Target, the UPF0147 protein GTN39_05365 from a Candidatus Aenigmatarchaeota archaeon: MGKLDKAISLLEEILNDRGVPRNIKNSIEEAIQEMKAEEESENVKISTLVSVLDEASNDPNISLYARTKIWDVVSKLEDLNR

Starting binder, a nanobody (VHH): QVQLQESGGGLVQAGGSLRLSCTASGRTSFPLLMGWFRQAPGKEREFVATVTYTGSVTDYADSVKGRFTISRDNAKNTVYLQMNSLKPEDTAVYYCAASLRVVATSVSDIDYWGQGTQVTVSS

Co-folded model of the target and the binder:
């Protein structure tokens, strides 16, 4: 399983979590589609996904549960780029 | 755009098994969810099973749980439906389905359809 496939697997933890708002899931799904169209390195693509998640975690209306879930996935994505 | 091509349908006796395959082709879209729906004569198309891109989550209609297994081989762009312990009520046209989003248990959630493959289960 390639690095991008592993990143998508981590994002699926959020996408399948009923405690995460639909608008956040929509942003992640859109980012995945845009990432696949881009001609960037895998590390850059993963960094872009982290940025999308960081922005989602800063939503002023986000629950503590959803923020914690997003931060856990961010940590795991950053580990892929090491 | 994604093109879906099914294979593996046919006639089988009750209690038997079949394995359906669906190969996806195309370069412009990335289906996050693939799966199977079916339509029996005179009935509406119904959800059978879905699997996420990495295979981390599968979902099944209650009527097939424990008998059908969905899997996905991304190296071959192929999704499989292993159908065991087949019953006459499983007789239907089985359609491969793909979605650009993870939520896809309704016909309206599906972005791409195959042409369908007939499965007939005789008693």
């Amino acid at each position: 399983m390639g690095k991008l496939d592993k990143a998508i697997s981590l994002l699926e933890e959020i996408l399948n979590d009923r405690g995460v708002p639909r608008n956040i899931k929509n942003s992640i799904e859109e980012a995945i589609q845009e990432m696949k169209a881009e001609e960037e390195s895998e590390n850059v693509k993963i960094s872009t996904l982290v940025s999308v998640l960081d922005e989602a975690s800063n939503d002023p209306n986000i629950s503590l549960y959803a923020r914690t879930k997003i931060w856990d996935v961010v940590s795991k994505l950053e580990d892929l780029n090491r | 755009q994604v093109q879906l091509q099914e294979s593996g349908g046919g006639l089988v006796q009750a209690g038997g098994s079949l394995r359906l395959s669906c190969t996806a082709s195309g370069r412009t879209s990335f289906p996050l969810l693939m799966g199977w729906f079916r339509q029996a004569p005179g009935k509406e198309r119904e959800f059978v099973a879905t699997v996420t891109y990495t295979g981390s989550v599968t979902d099944y209609a209650d009527s097939v749980k424990g008998r059908f297994t969905i899997s996905r081989d991304n190296a071959k762009n192929t999704v499989y439906l292993q159908m065991n312990s087949l019953k006459p009520e499983d007789t239907a046209v089985y359609y491969c389905a793909a979605s650009l989003r993870v939520v896809a248990t309704s016909v309206s959630d599906i972005d791409y359809w195959g042409q369908g493959t007939q499965v007939t289960v005789s008693s």

The site is a mostly helical surface of the target, running from D5, I8, S9, E12, L15 and N16 to R22, N26, E29, I32, Q33 and K36. The binder meets it with F30 and L32 in CDR1, T52, Y53, T54, S56 and V57 in CDR2, and R101 and V102 in CDR3. Numbering is sequential along each chain, with no antibody scheme applied. All structures and outcomes here are computational predictions, and none has been measured experimentally. Each mutant is built on the running best and compared with it, beginning with the starting binder.

The first substitution is F30→R in CDR1. The phenylalanine rests against target I8, I32 and K36, and its backbone hydrogen-bonds to Q33. The mutant ranks worse and is set aside. It has no reliable modelled pose, so any explanation is tentative, but arginine would bring a positive charge close to target K36.

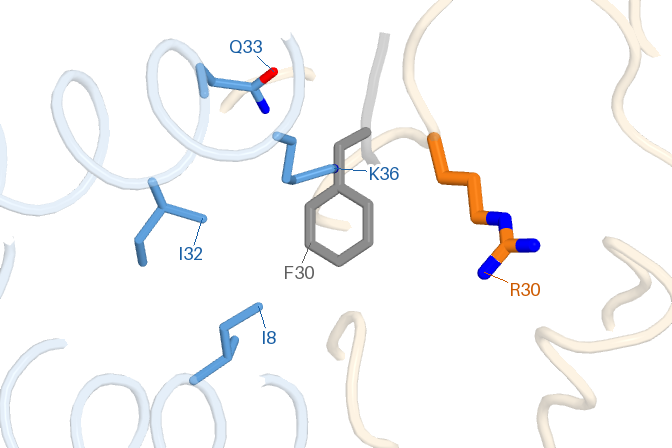
F30→R near target I8, I32, Q33 and K36, with the old side chain in gray, the new one in orange and target residues in blue. Dashes in these pictures mark polar contacts in a single prediction; the text follows the consensus of the predictions, so the two can differ.

Y53→E alters a CDR2 residue that lies against target D5 and I8, hydrogen-bonds to D5 and reaches E12 through its backbone. The substitution is predicted to impair binding and is dropped. The complex cannot be placed with confidence. Plausibly, a carboxylate is repelled by target D5 and E12, and cannot cover I8 as the ring does.

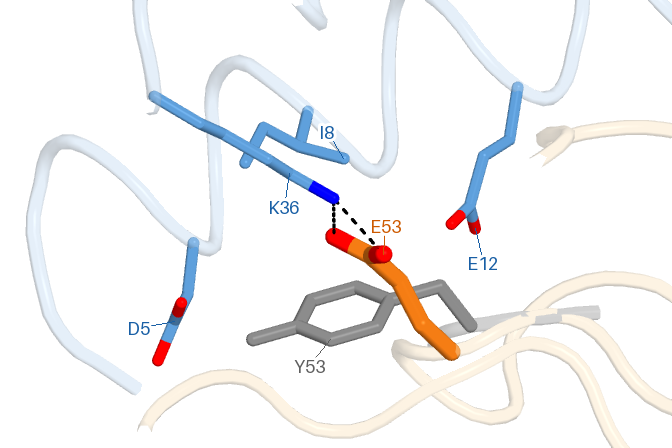
Y53→E with target D5, I8, E12 and K36.

Next door is T54→L. This threonine fits against target I8, S9 and E12, hydrogen-bonding to E12 through both side chain and backbone. The mutant ranks far worse, and threonine stays. No dependable pose emerges. Leucine has no hydroxyl to offer E12 and is probably too large to sit so close to the helix.

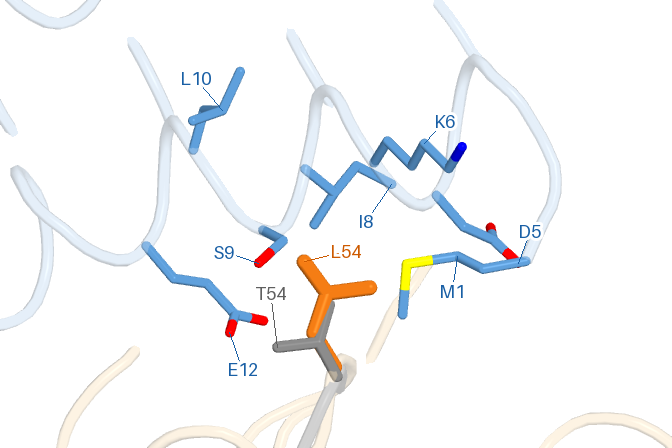
T54→L, laid onto the earlier design's pose, with target residues including I8, S9 and E12.

In CDR3, R101→H replaces an arginine that forms a salt bridge with target E29, packs against it and hydrogen-bonds to N26, while lying near the like charge of R22. The modelled interaction gets stronger, and this mutant becomes the running best. H101 touches and hydrogen-bonds to E29. Binder T52 gains packing on E12, while F30 and Y53 give up some of theirs. A shorter, largely neutral side chain may keep hold of E29 while easing repulsion from R22, which would make up for the lost salt bridge.

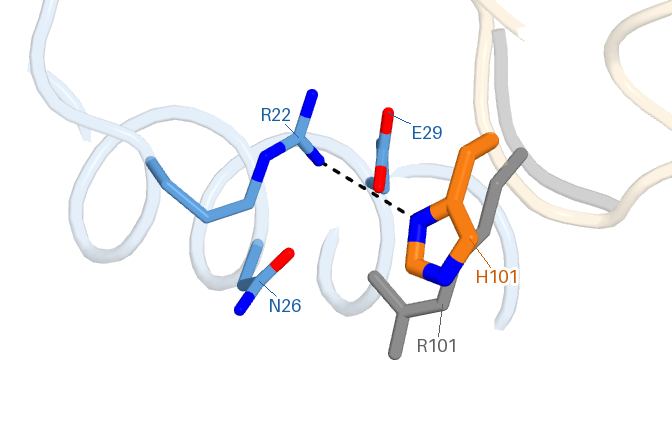
R101→H with target R22, N26 and E29.

V102→I concerns the adjacent valine, which contacts target L15 and makes a backbone hydrogen bond to E29. This mutant ranks worse, so valine is retained. Isoleucine keeps both interactions and also reaches E12. Binder F30 picks up target I32, but T52 loses its packing on E12. The extra methyl group may disturb the arrangement around that glutamate.

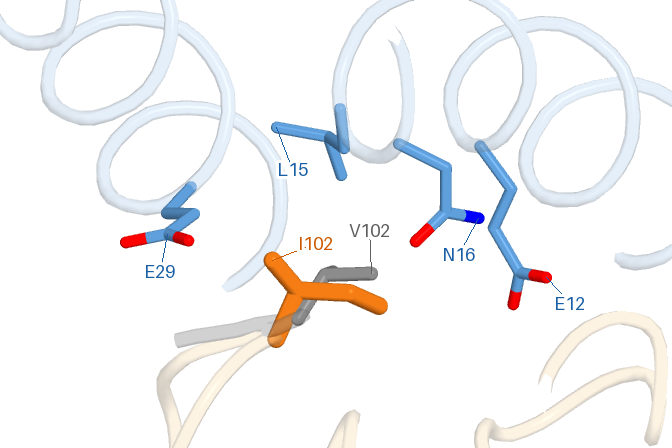
V102→I with target E12, L15, N16 and E29.

Back in CDR2, V57→I changes a residue that leans on target N16. The substitution is predicted to improve binding and joins H101 in the running best. I57 packs against both N16 and E12. There seems to be room here for a longer side chain, which can cover part of the glutamate without displacing its other partners.

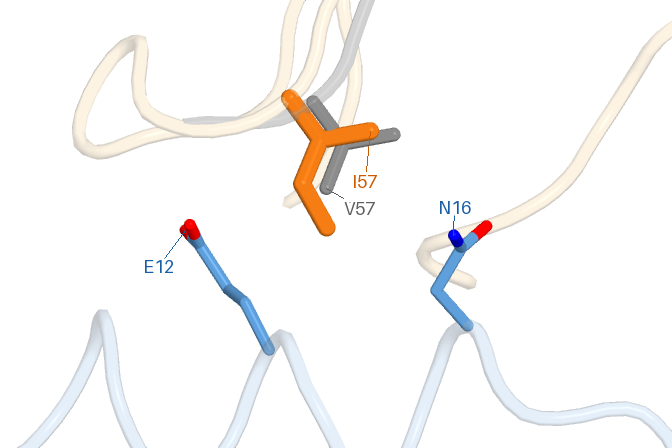
V57→I with target E12 and N16.

F30→T returns to CDR1, where the ring now lies against target I32, Q33 and K36, with the backbone bonded to Q33. The mutant ranks better, and T30 is carried forward. Threonine preserves the backbone hydrogen bond and the contact with K36 but no longer packs on I32 or Q33. Lost packing does not explain a gain; perhaps a compact side chain lets the loop settle more easily.

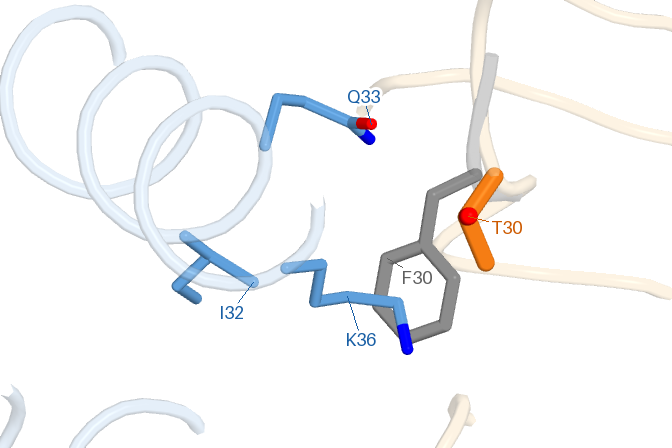
F30→T with target I32, Q33 and K36.

L32→F exchanges a CDR1 leucine that sits against target E29. It is predicted to be severely damaging and is not kept. The ring touches E29, I32 and Q33, and binder H101 gains a hydrogen bond to R22. However, target K36 loses its packing with T30 and a hydrogen bond it has been making with Y53. The added bulk probably shifts the binder away from that end of the site.

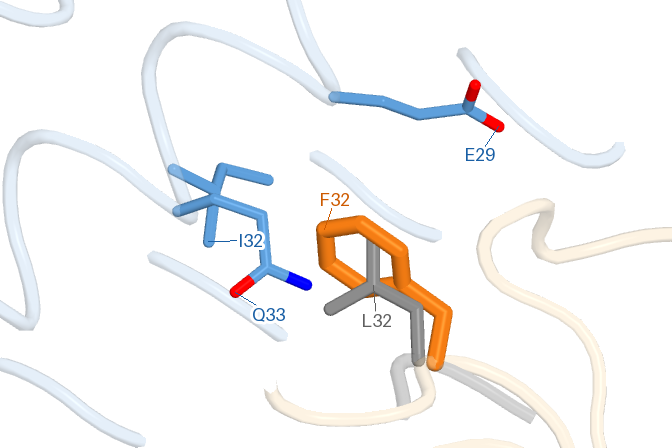
L32→F with target E29, I32 and Q33.

In CDR3, V103→K replaces a valine in contact with target N16. The substitution is predicted to be tolerated, with about the same ranking, and the running best is unchanged. Lysine makes no persistent contact with the target. It may point into solvent, which suggests that the valine's contact contributes little.

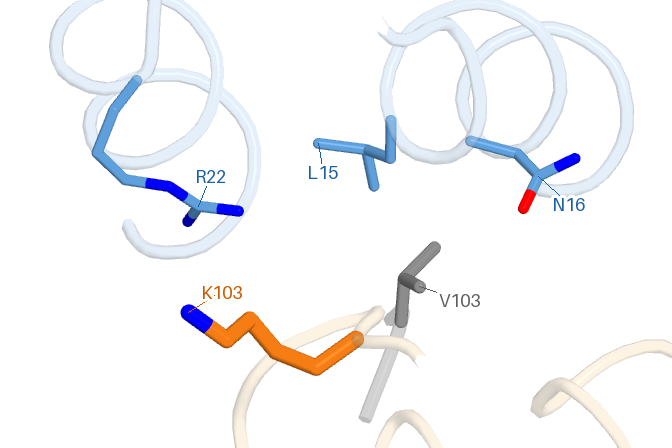
V103→K with target L15, N16 and R22.

T30→W is made where binder threonine touches target K36 and bonds to Q33 through its backbone. The modelled interaction gets much weaker, and T30 remains. Tryptophan shows the same contacts, so these do not account for the drop. Given that threonine also outranks phenylalanine, a large side chain may be awkward for this loop to accommodate.

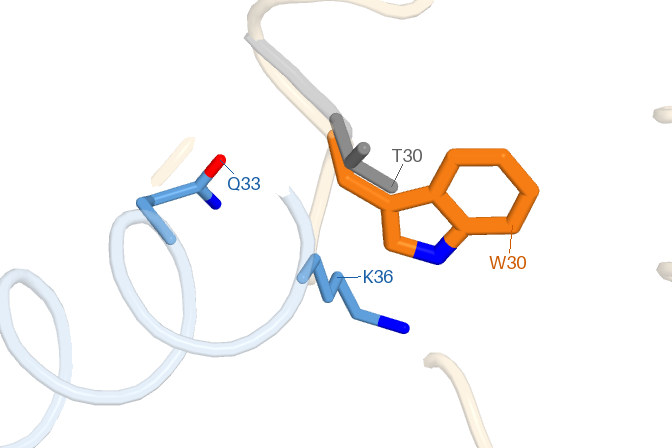
T30→W with target Q33 and K36.

L32→V shortens the binder leucine that packs against target E29. The mutant ranks far worse and is discarded. Its pose is too uncertain to read contacts from. Since phenylalanine also fares badly, this position appears to need leucine's particular size and shape, and valine may leave a gap or alter the loop.

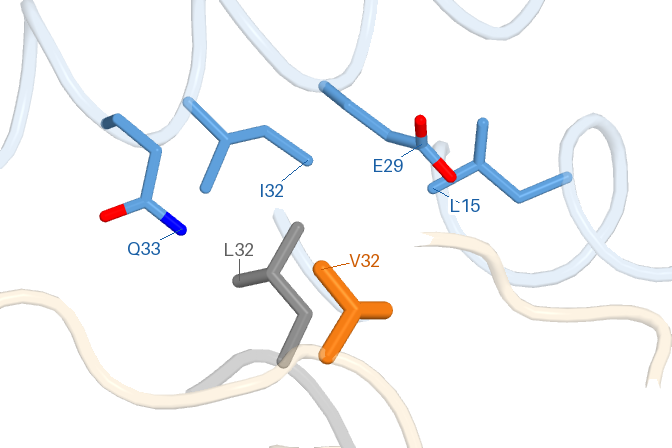
L32→V with target L15, E29, I32 and Q33.

In CDR2, T52→Y replaces a threonine that both touches and hydrogen-bonds to target E12. The substitution is predicted to impair binding greatly and is left behind. No trustworthy pose is obtained. Tyrosine has a hydroxyl too, but holds it much farther from the backbone, and its ring would likely crowd the binder residues gathered around E12.

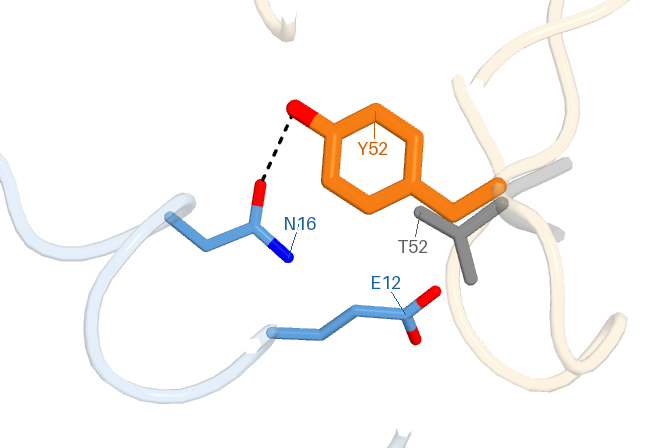
T52→Y with target E12 and N16.

V103→I revisits the CDR3 valine beside target N16. The ranking is essentially level, and the running best keeps valine. Isoleucine makes the same contact with N16 and adds none. As with lysine, a longer side chain seems to find nothing useful here.

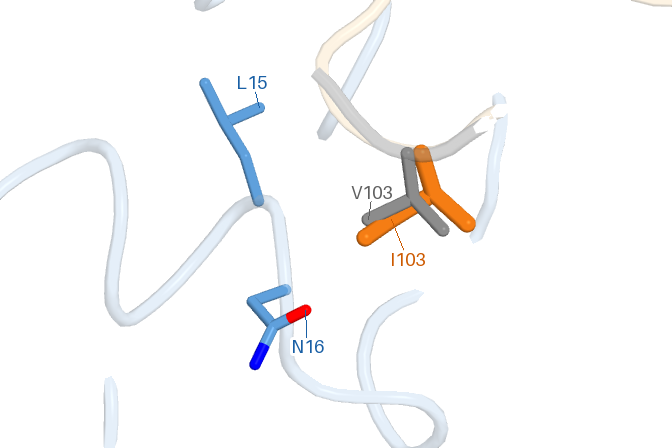
V103→I with target L15 and N16.

T54→S removes a methyl group from the binder threonine that packs on target I8, S9 and E12 and hydrogen-bonds to E12. The modelled interaction weakens, so the substitution is not adopted. Serine retains the hydrogen bonds and the S9 contact but loses packing on I8 and E12. Binder Y53 gains a hydrogen bond to D5 and stops packing on K36. Taken with the leucine result, this suggests that the position needs both a hydroxyl and a small nonpolar group.

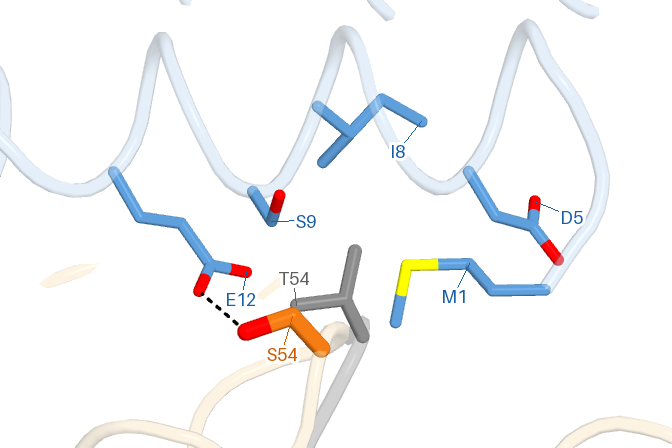
T54→S with target M1, D5, I8, S9 and E12.

L100→F changes a CDR3 leucine that only grazes target E29 and Q33. This mutant ranks far worse and is set aside. The ring packs on Q33. Binder T30 trades its packing on target K36 for a backbone hydrogen bond, and Y53 loses its hydrogen bond to that lysine. The pattern resembles L32→F, so bulk near Q33 may again be unsettling the contacts with K36.

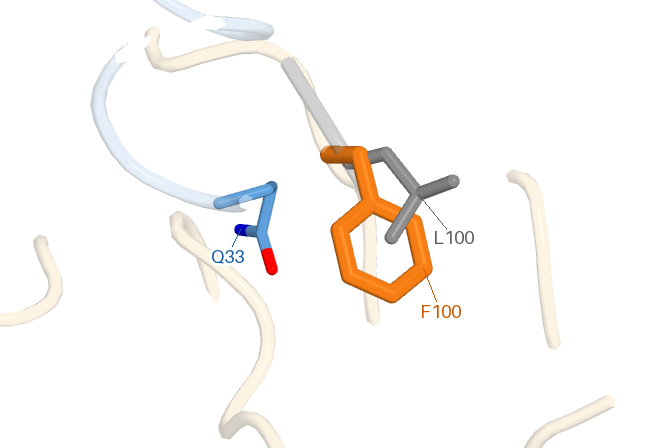
L100→F with target Q33.

V103→P puts proline in place of the binder valine that touches target N16. The substitution is predicted to be advantageous and enters the running best. Proline only brushes target L15, N16, R22 and K25, but neighbouring binder V102 gains a backbone hydrogen bond to R22. Since lysine and isoleucine make little difference here, the benefit probably comes from proline restricting the backbone and positioning the loop for that bond.

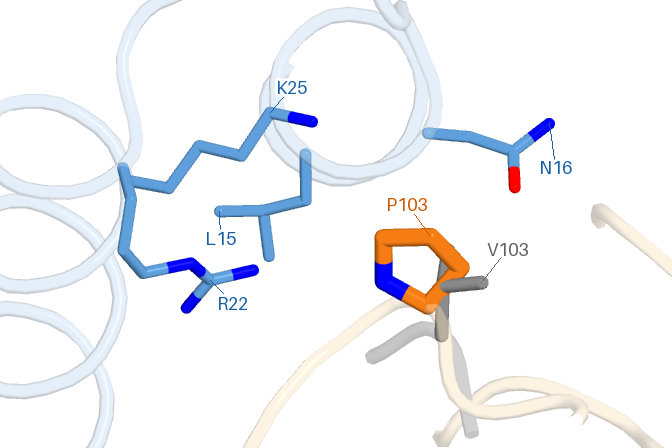
V103→P with target L15, N16, R22 and K25.

The best design overall carries F30→T, V57→I, R101→H and V103→P. It ranks far better than the starting binder, and its interface is predicted with confidence.

Final sequence: QVQLQESGGGLVQAGGSLRLSCTASGRTSTPLLMGWFRQAPGKEREFVATVTYTGSITDYADSVKGRFTISRDNAKNTVYLQMNSLKPEDTAVYYCAASLHVPATSVSDIDYWGQGTQVTVSS

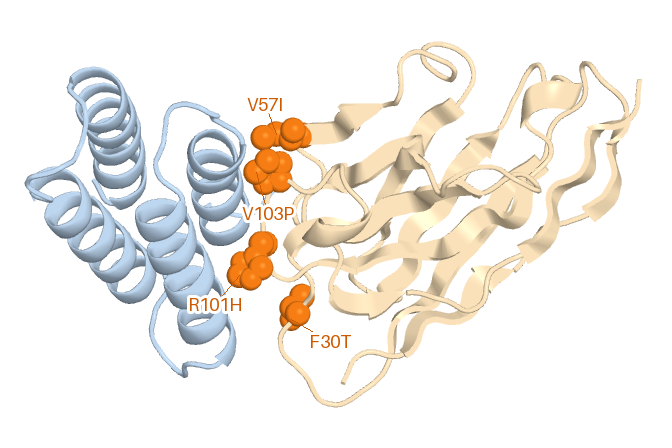
The final complex, with the target in pale blue, the binder in pale orange and side chains that differ from the start as orange spheres.

The predictions favor a binder that surrounds target E12 with small hydroxyl-bearing side chains: T52, T54 and S56, although the serine was never varied. Threonine suits position 54, where its methyl group appears to supply packing on target I8. Isoleucine at binder position 57 covers E12 and N16, and tyrosine at 53 spans target I8 and K36 while its backbone bonds to E12.

Around target E29, the models prefer leucine at binder position 32, histidine over arginine at 101, and valine at 102, which also packs on target L15. Proline at 103 seems to help the CDR3 backbone engage target R22. A compact threonine at binder position 30 is favored beside target Q33 and K36.

The predictions argue against large side chains at binder positions 30, 52 and 54, phenylalanine at 32 or 100, extra length at 102, and trimming 32 or 54. They also disfavor negative charge near target D5 and E12, and probably positive charge next to R22 or K36. Added contacts appear to help only when the existing ones around target E12 and K36 stay intact.